Interviewer: What is the target, and where does the binder sit?

Designer: The target is a GNAT-family acetyltransferase from Halapricum. The binder, a nanobody, is modelled against several strands, their neighbouring loops and a little of one helix. Every structure and effect on binding here comes from computation, not experiment.

Interviewer: The target sequence is: MTVREIRADDRDRLREIQQAVLSDPSPSVLAAALDGPLFGLVAEDSGAVVGYLLAVIGETRTYVPELAVAADTQRRGHGSALLAAAIDRLCERSVRTVRLTTRADDPAARAFYEQQGFESVERIPDHYDDADGVVYERRIDG

The starting nanobody is: QVQLVESGGGLVQVGGSLRLSCVVSGSDFTIDSIGWYRQAPGKRREMVADIYAVNYALYAGSVKGRFTISRDNAKKTSYLQMNNVKPEDTGVYYCRLDSDEKYWGQGTQVTVSS

This is the structural model for those sequences.
């Protein structure tokens, strides 16, 4: 398993993963990572793209709009690997925190992020069609 | 010191539009994120919208499709464009700069009338 930066030729495969896995996919955010300004990482396993992470990198804070892993390869540590690789790259910058939002009614996702050292810091009313969003934050200490 | 000053509030008819402004001084406006929150009488302050680098924005569900957050780095200003306003949009609107500390403006009143 390797993690690398996103490339334009990942487009079709990443759209497939996004549409299959995310309840609130953002085609425009994925396009921004494929076409230039947004940061993106891809997980490969046995030569196949199996997941991705997108990031909006600010001066001291990064926001992660999407983290997705193909359903047939979930629970193989690809999500953790993507997140760890992102944090390693952010440690090379002035970034001190990472934030993301997940559904308040998704205990598996919340448990995953809490296990990765994230803590809930804010709630966004009805951010999703049928649920609040919970904003999670992790400090990056280097 | 960082200061945030909101303006543009006032009386607006149901279905109308209003644009709020938040001017940041004492800090580089390109830092991380700036958000808009609102507080109706007797309610807790709630998030309305937040904008990060590269114009990535988050919205509360009740304002999606009606409100648009933006920013102008040259003017160190964030805008909240409020379209198709509803009575439930009435409240005091605050901007927040979220950095290593949270900085709040004084608030601007928005009143939606029929």
């Amino acid at each position: 398993m390797t993690v690398r930066e996103i490339r334009a030729d990942d487009r079709d495969r990443l759209r497939e993963i996004q549409q299959a896995v995310l309840s609130d996919p953002s085609p425009s955010v994925l396009a921004a990572a494929l076409d230039g300004p947004l940061f993106g990482l891809v997980a490969e396993d046995s030569g196949a793209v199996v997941g991705y992470l997108l990031a909006v990198i600010g001066e001291t804070r990064t926001y992660v709009p999407e983290l997705a892993v193909a359903a047939d390869t979930q629970r193989r540590g690809h999500g953790s690997a993507l997140l760890a690789a992102a944090i390693d790259r952010l440690c090379e910058r002035s970034v001190r925190t990472v934030r993301l939002t997940t559904r308040a009614d998704d205990p598996a996702a919340r448990a995953f992020y809490e296990q990765q050292g994230f803590e809930s810091v804010e709630r966004i009313p009805d951010h999703y069609d049928d649920a609040d969003g919970v904003v999670y934050e992790r400090r990056i200490d280097g | 010191q960082v200061q945030l000053v909101e303006s543009g509030g006032g009386l607006v008819q149901v279905g109308g539009s209003l644009r709020l402004s938040c001017v940041v001084s004492g800090s580089d406006f390109t830092i991380d994120s700036i958000g808009w929150y609102r507080q109706a009488p007797g309610k807790r302050r709630e998030m309305v919208a937040d904008i990060y680098a590269v114009n990535y924005a988050l919205y509360a569900g009740s304002v999606k499709g009606r409100f648009t957050i933006s920013r102008d780095n040259a003017k160190k200003t964030s805008y909240l464009q409020m379209n198709n306003v509803k009575p439930e949009d009435t409240g005091v609107y605050y901007c927040r700069l979220d950095s290593d500390e949270k900085y709040w403006g004084q608030g601007t009143q928005v009143t939606v009338s029929s």

How do we follow the changes?

Designer: Each design is compared with the parent sequence, meaning the best so far. Numbering runs sequentially along each chain, not by an antibody scheme.

Interviewer: What do Tyr52→Phe and Tyr56→Asn do in the binder's CDR2?

Designer: Predicted binding is greatly reduced. Originally, Tyr52 rests against target Arg61 and Tyr63, and Tyr56 against target Val29, Val56, Tyr63 and Pro65. The nanobody now sits differently, with Phe52 on target Ala32, Leu38 and Val56, and Asn56 just grazing target Asp35. Small, polar asparagine may be unable to cover that hydrophobic patch.

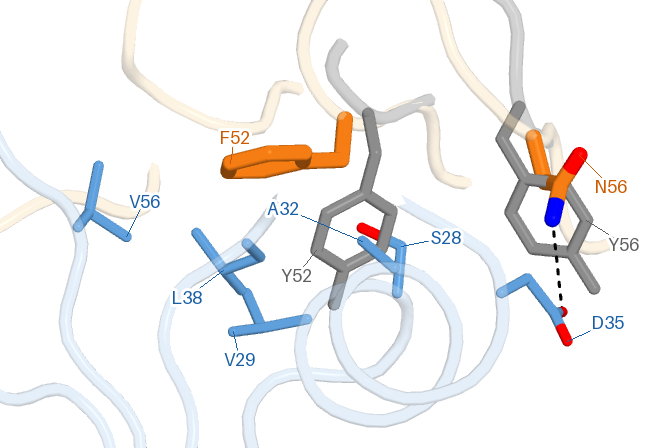
Tyr52→Phe and Tyr56→Asn, with the old binder overlaid on the new pose: old side chains gray, new ones orange, and target residues including Ala32, Asp35 and Leu38 blue. Dashes in these pictures mark polar contacts in a single prediction; the description keeps to bonds found in a majority of the models.

Interviewer: And Val54→Ile, in the same loop?

Designer: Predicted binding is essentially unchanged, so valine stays. It touches target Leu38 and Val56, whereas isoleucine keeps only Val56. The extra carbon appears to add no useful reach.

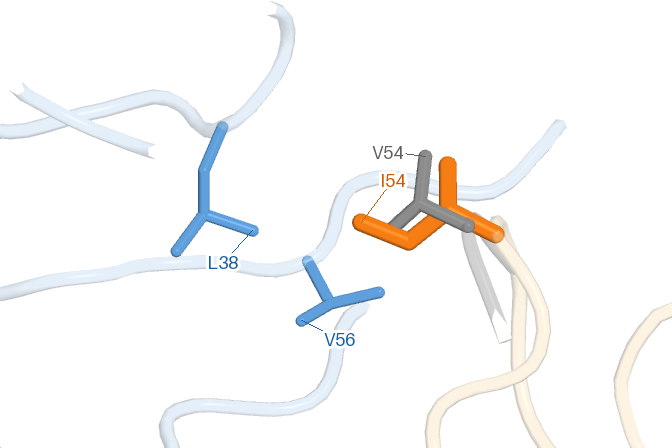
Val54→Ile beside target Leu38 and Val56.

Interviewer: What about Tyr52→Phe, Tyr56→Phe and Tyr59→Phe together?

Designer: Removing these CDR2 hydroxyls is predicted to be very damaging. Phe56 retains its neighbours, and Phe59 keeps the backbone hydrogen bond to target His127. Phe52 holds target Tyr63 but loses Arg61. That may contribute, though such modest contact changes hardly explain the drop.

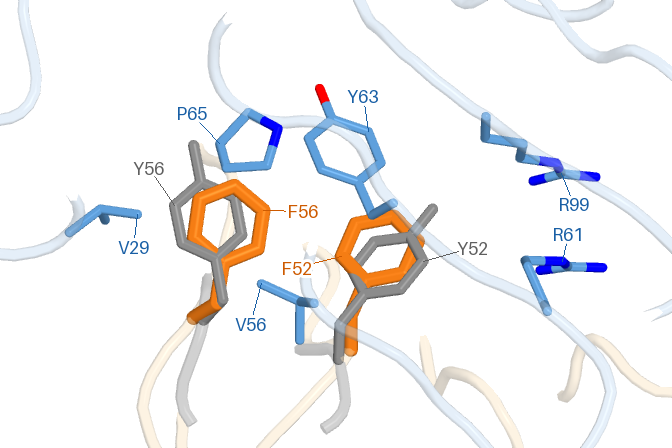
Tyr56→Phe and Tyr52→Phe near target Val29, Arg61, Tyr63 and Pro65.

Interviewer: How does Val54→Phe fare?

Designer: Predicted affinity is higher, and this becomes the parent sequence. The ring keeps target Leu38 and trades Val56 for Pro37, plausibly reaching nonpolar surface that valine and isoleucine cannot. Elsewhere, binder Asp50 gains a salt bridge to target Arg61, while binder Asp32 and Leu58 lose some packing.

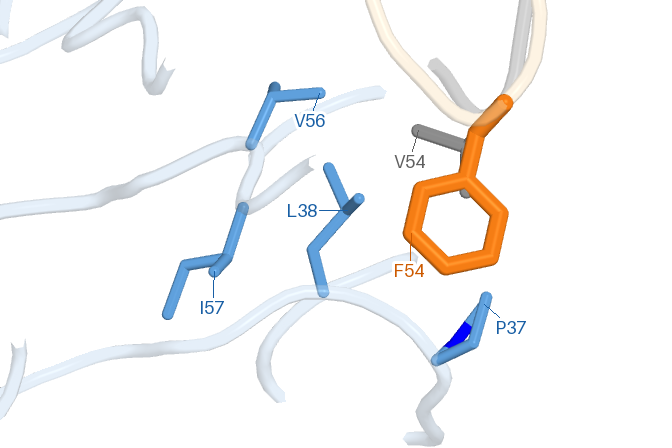
Val54→Phe with target Pro37, Leu38, Val56 and Ile57.

Interviewer: What happens with Ser33→Gly, Ala53→Trp and Arg96→Ser, one in each CDR?

Designer: The design scores far below the parent sequence. Trp53 reaches target Pro37 and Val56, where alanine made little contact. But Gly33 gives up a hydrogen bond to target Thr60 and packing against Arg61, and Ser96 loses the salt bridge to target Glu122. These losses may outweigh the added packing.

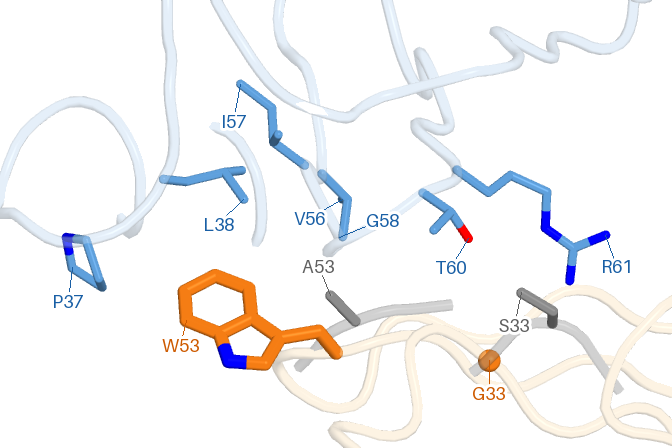
Ala53→Trp and Ser33→Gly near target Pro37, Val56, Thr60 and Arg61.

Interviewer: And Tyr52→Val alone?

Designer: It is expected to hurt badly. Tyrosine spans target Arg61, Thr62 and Tyr63, while valine reaches only Tyr63. Binder Phe54 also comes away from target Pro37 and Leu38, suggesting that a short, branched side chain here unsettles the loop.

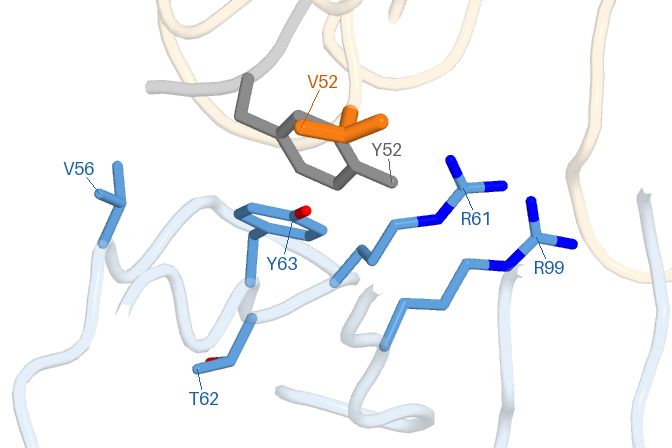
Tyr52→Val beside target Arg61, Thr62 and Tyr63.

Interviewer: What about Ile51→Lys, Tyr52→Gln and Tyr56→Val in CDR2?

Designer: Predicted affinity is much lower. Lys51 gains a backbone hydrogen bond to target Arg61, which isoleucine only brushes. However, Gln52 retains just target Tyr63, Val56 loses target Pro65, and binder Phe54 again leaves its patch. Lost aromatic coverage is a plausible cause.

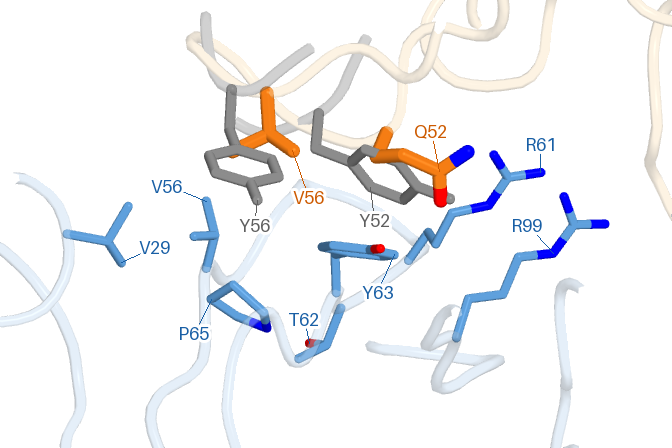
Tyr52→Gln and Tyr56→Val near target Val56, Arg61, Tyr63 and Pro65.

Interviewer: How do Tyr52→Glu and Tyr59→Phe compare?

Designer: Predicted binding is reduced. Glu52 replaces the ring's packing with a salt bridge to target Arg61, while Phe59 preserves its backbone bond. The pose shifts, and binder Asp50 loses its own bridge to that arginine, so the nearby acids may be competing.

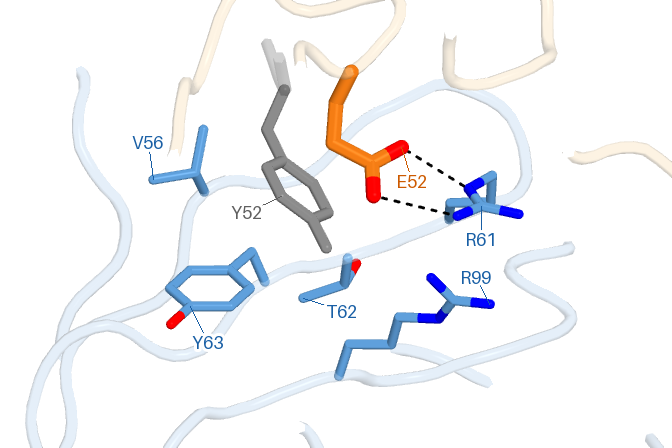
Tyr52→Glu with target Arg61, Tyr63 and Arg99.

Interviewer: And Thr30→Gly in CDR1, with Asp50→Arg and Tyr52→Glu in CDR2?

Designer: Predicted binding is improved, and all three swaps carry forward. Gly30 exchanges packing against target Glu59 for a backbone hydrogen bond. Arg50 gives up the bridge to target Arg61 and lies near the like-charged Arg99, while Glu52 touches target Tyr63. Binder Ala53 and Phe54 gain packing against target Val56. Perhaps opposite charges at binder positions 50 and 52 help seat the loop, but no swap can take sole credit.

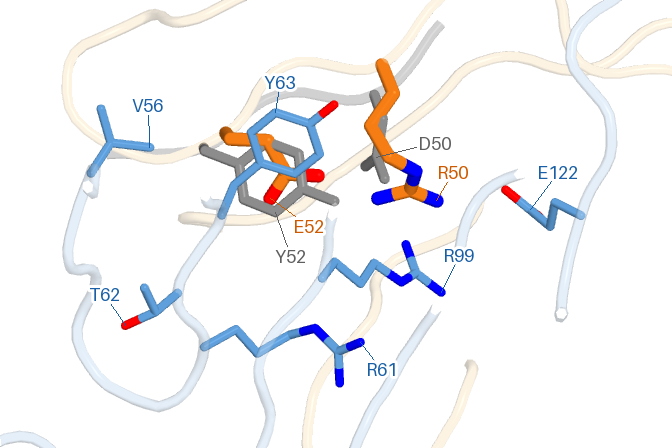
Tyr52→Glu and Asp50→Arg near target Arg61, Tyr63, Arg99 and Glu122.

Interviewer: What does Ser99→Gly do in CDR3?

Designer: It is predicted to be severely damaging. Serine's backbone hydrogen-bonds to target Arg61, and with glycine the nanobody cannot be placed reliably. Glycine could make the same bond, so extra loop flexibility is a possible explanation.

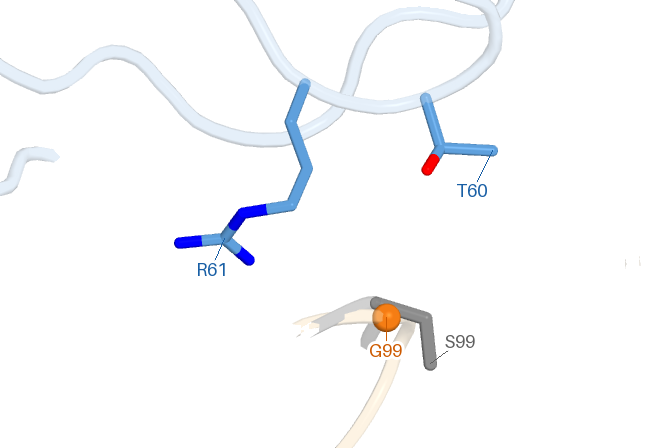
Ser99→Gly overlaid on the earlier pose, beside target Thr60 and Arg61.

Interviewer: What about Phe29→Trp, Leu58→Ala and Asp100→Gly, across the CDRs?

Designer: This scores far below the parent sequence, with no dependable pose. In the parent, Phe29 hardly meets the target, Leu58 lies against target Tyr63 and His127, and Asp100 forms a salt bridge with target Arg96. Trimming the latter two presumably sacrifices both packing and charge pairing.

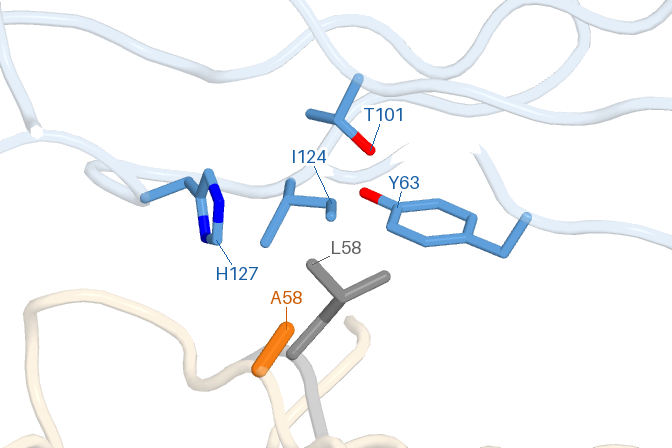
Leu58→Ala with target Tyr63, Thr101, Ile124 and His127.

Interviewer: And Ala53→Thr with Ser99→Gly?

Designer: Predicted affinity is far lower. Thr53 keeps target Val56 but exchanges Ile57 for Gly58. Gly99 retains its backbone bond, while binder Gly30 loses its bond to target Glu59. Since Ser99→Gly alone is predicted to be damaging, threonine's role is uncertain.

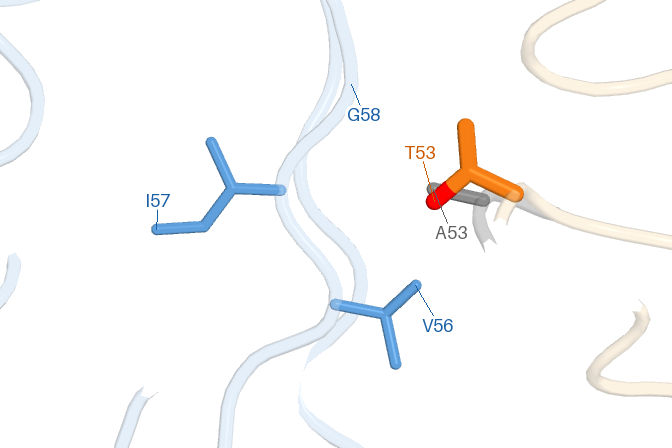
Ala53→Thr beside target Val56, Ile57 and Gly58.

Interviewer: How about Asp32→Gly, Tyr56→Lys and Asp98→Asn?

Designer: Together they are expected to hurt greatly, and no reliable arrangement emerges. In the parent, CDR1's Asp32 hydrogen-bonds to the backbone of target Glu59, Tyr56 covers the hydrophobic patch, and CDR3's Asp98 pairs with target Arg99. Removing those acids and putting a charge on that patch could each contribute.

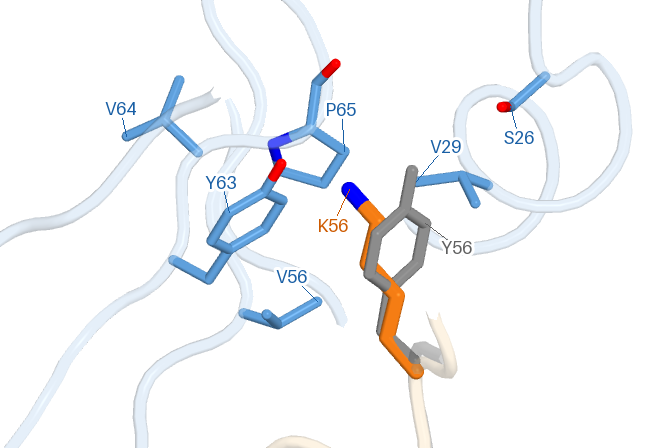
Tyr56→Lys overlaid on the earlier pose, near target Val29, Val56, Tyr63 and Pro65.

Interviewer: What follows from Glu52→Lys?

Designer: Predicted binding is sharply reduced. Glutamate rests against target Tyr63, but the lysine version has no trustworthy pose. A positive charge near binder Arg50 and the target's arginines probably brings repulsion.

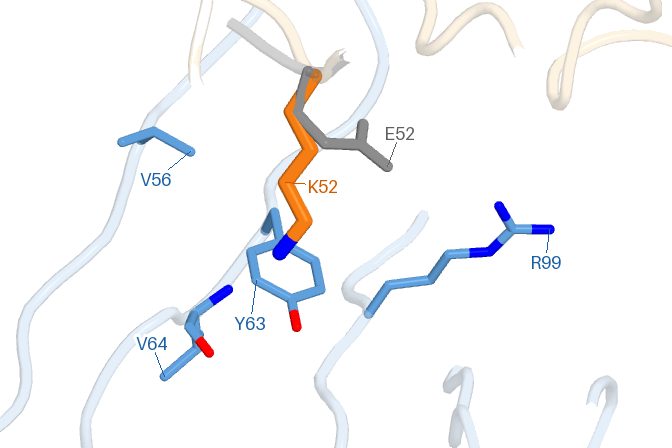
Glu52→Lys overlaid on the earlier pose, near target Val56, Tyr63 and Arg99.

Interviewer: And Phe29→Asp with Tyr59→Phe?

Designer: The pair is predicted to be advantageous and joins the parent sequence. Where Phe29 only skims target Glu59, Asp29 forms a salt bridge with target Arg96. Binder Asp32 also gains hydrogen bonds to the backbone of target Thr60 and Arg61. Phe59 simply keeps its bond to target His127, making Asp29 the likelier contributor, though neither swap is isolated.

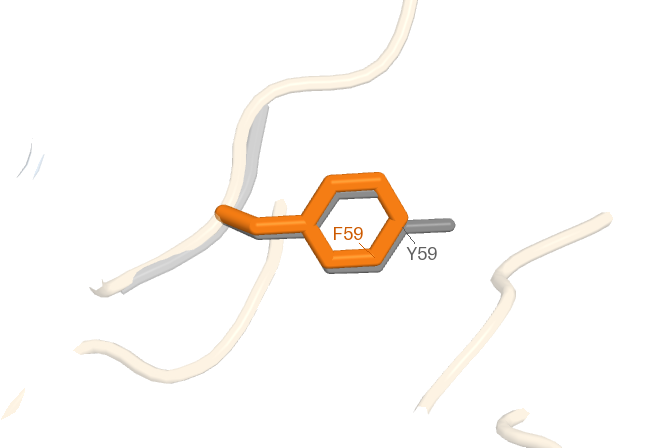
Tyr59→Phe, with no target residue close enough to be drawn.

Interviewer: What does Arg50→Glu do?

Designer: Predicted affinity is lower, so arginine stays. The swap removes a positive charge near target Arg99, and binder Glu50, Glu52 and Asp98 all gain salt bridges to target Arg61. Yet binder Asp32 loses its hold on that arginine, and Ala53 leaves target Val56. Crowding acids around one partner may displace more useful contacts.

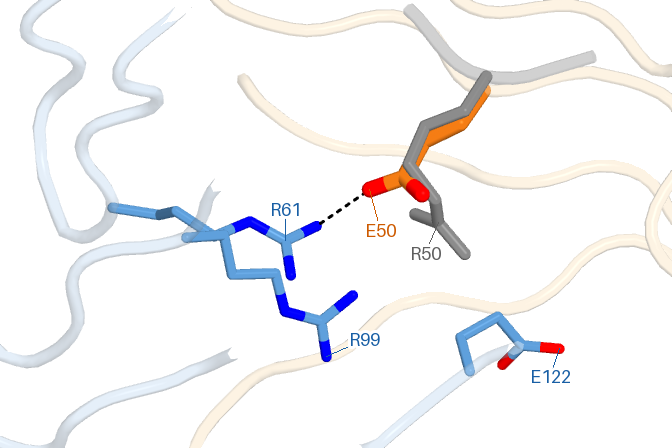
Arg50→Glu with target Arg61, Arg99 and Glu122.

Interviewer: Which design is best overall?

Designer: The one carrying Phe29→Asp, Thr30→Gly, Asp50→Arg, Tyr52→Glu, Val54→Phe and Tyr59→Phe. It scores far above the starting nanobody, and its interface is confidently predicted.

Its sequence is: QVQLVESGGGLVQVGGSLRLSCVVSGSDDGIDSIGWYRQAPGKRREMVARIEAFNYALFAGSVKGRFTISRDNAKKTSYLQMNNVKPEDTGVYYCRLDSDEKYWGQGTQVTVSS

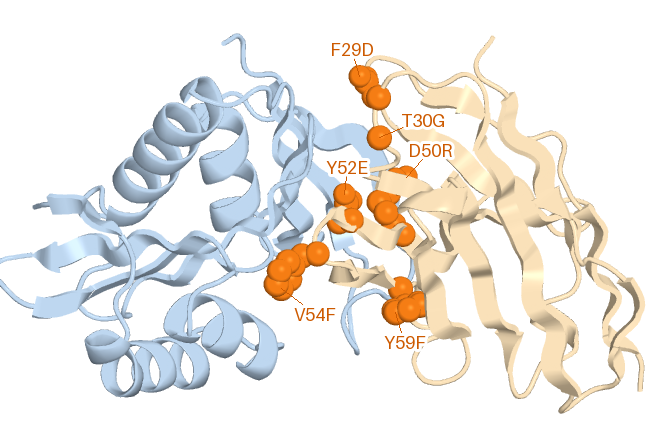
The whole final complex, with the target pale blue, the binder pale orange and side chains that differ from the start as orange spheres.

Interviewer: So what does this target want from a binder?

Designer: The predictions favor hydrophobic coverage from CDR2: Phe54 on target Pro37, Leu38 and Val56, Tyr56 on the patch around target Tyr63 and Pro65, and Leu58 against target Ile124 and His127. Of these, only position 54 has support from single swaps.

Around that core, they favor charges paired across the site: binder Asp29 and Asp100 with target Arg96, binder Asp98 with target Arg99, and binder Arg96 with target Glu122. Binder Asp32 holds the target backbone from Glu59 to Arg61, and binder position 59 bonds through its own backbone with either ring.

Binder positions 50 and 52 seem best chosen together, with glutamate at 52 favored alongside arginine at 50. The predictions argue against acids at both, valine or lysine at 52, and glycine at 99. They also show that extra salt bridges need not help when packing and hydrogen bonds are lost elsewhere.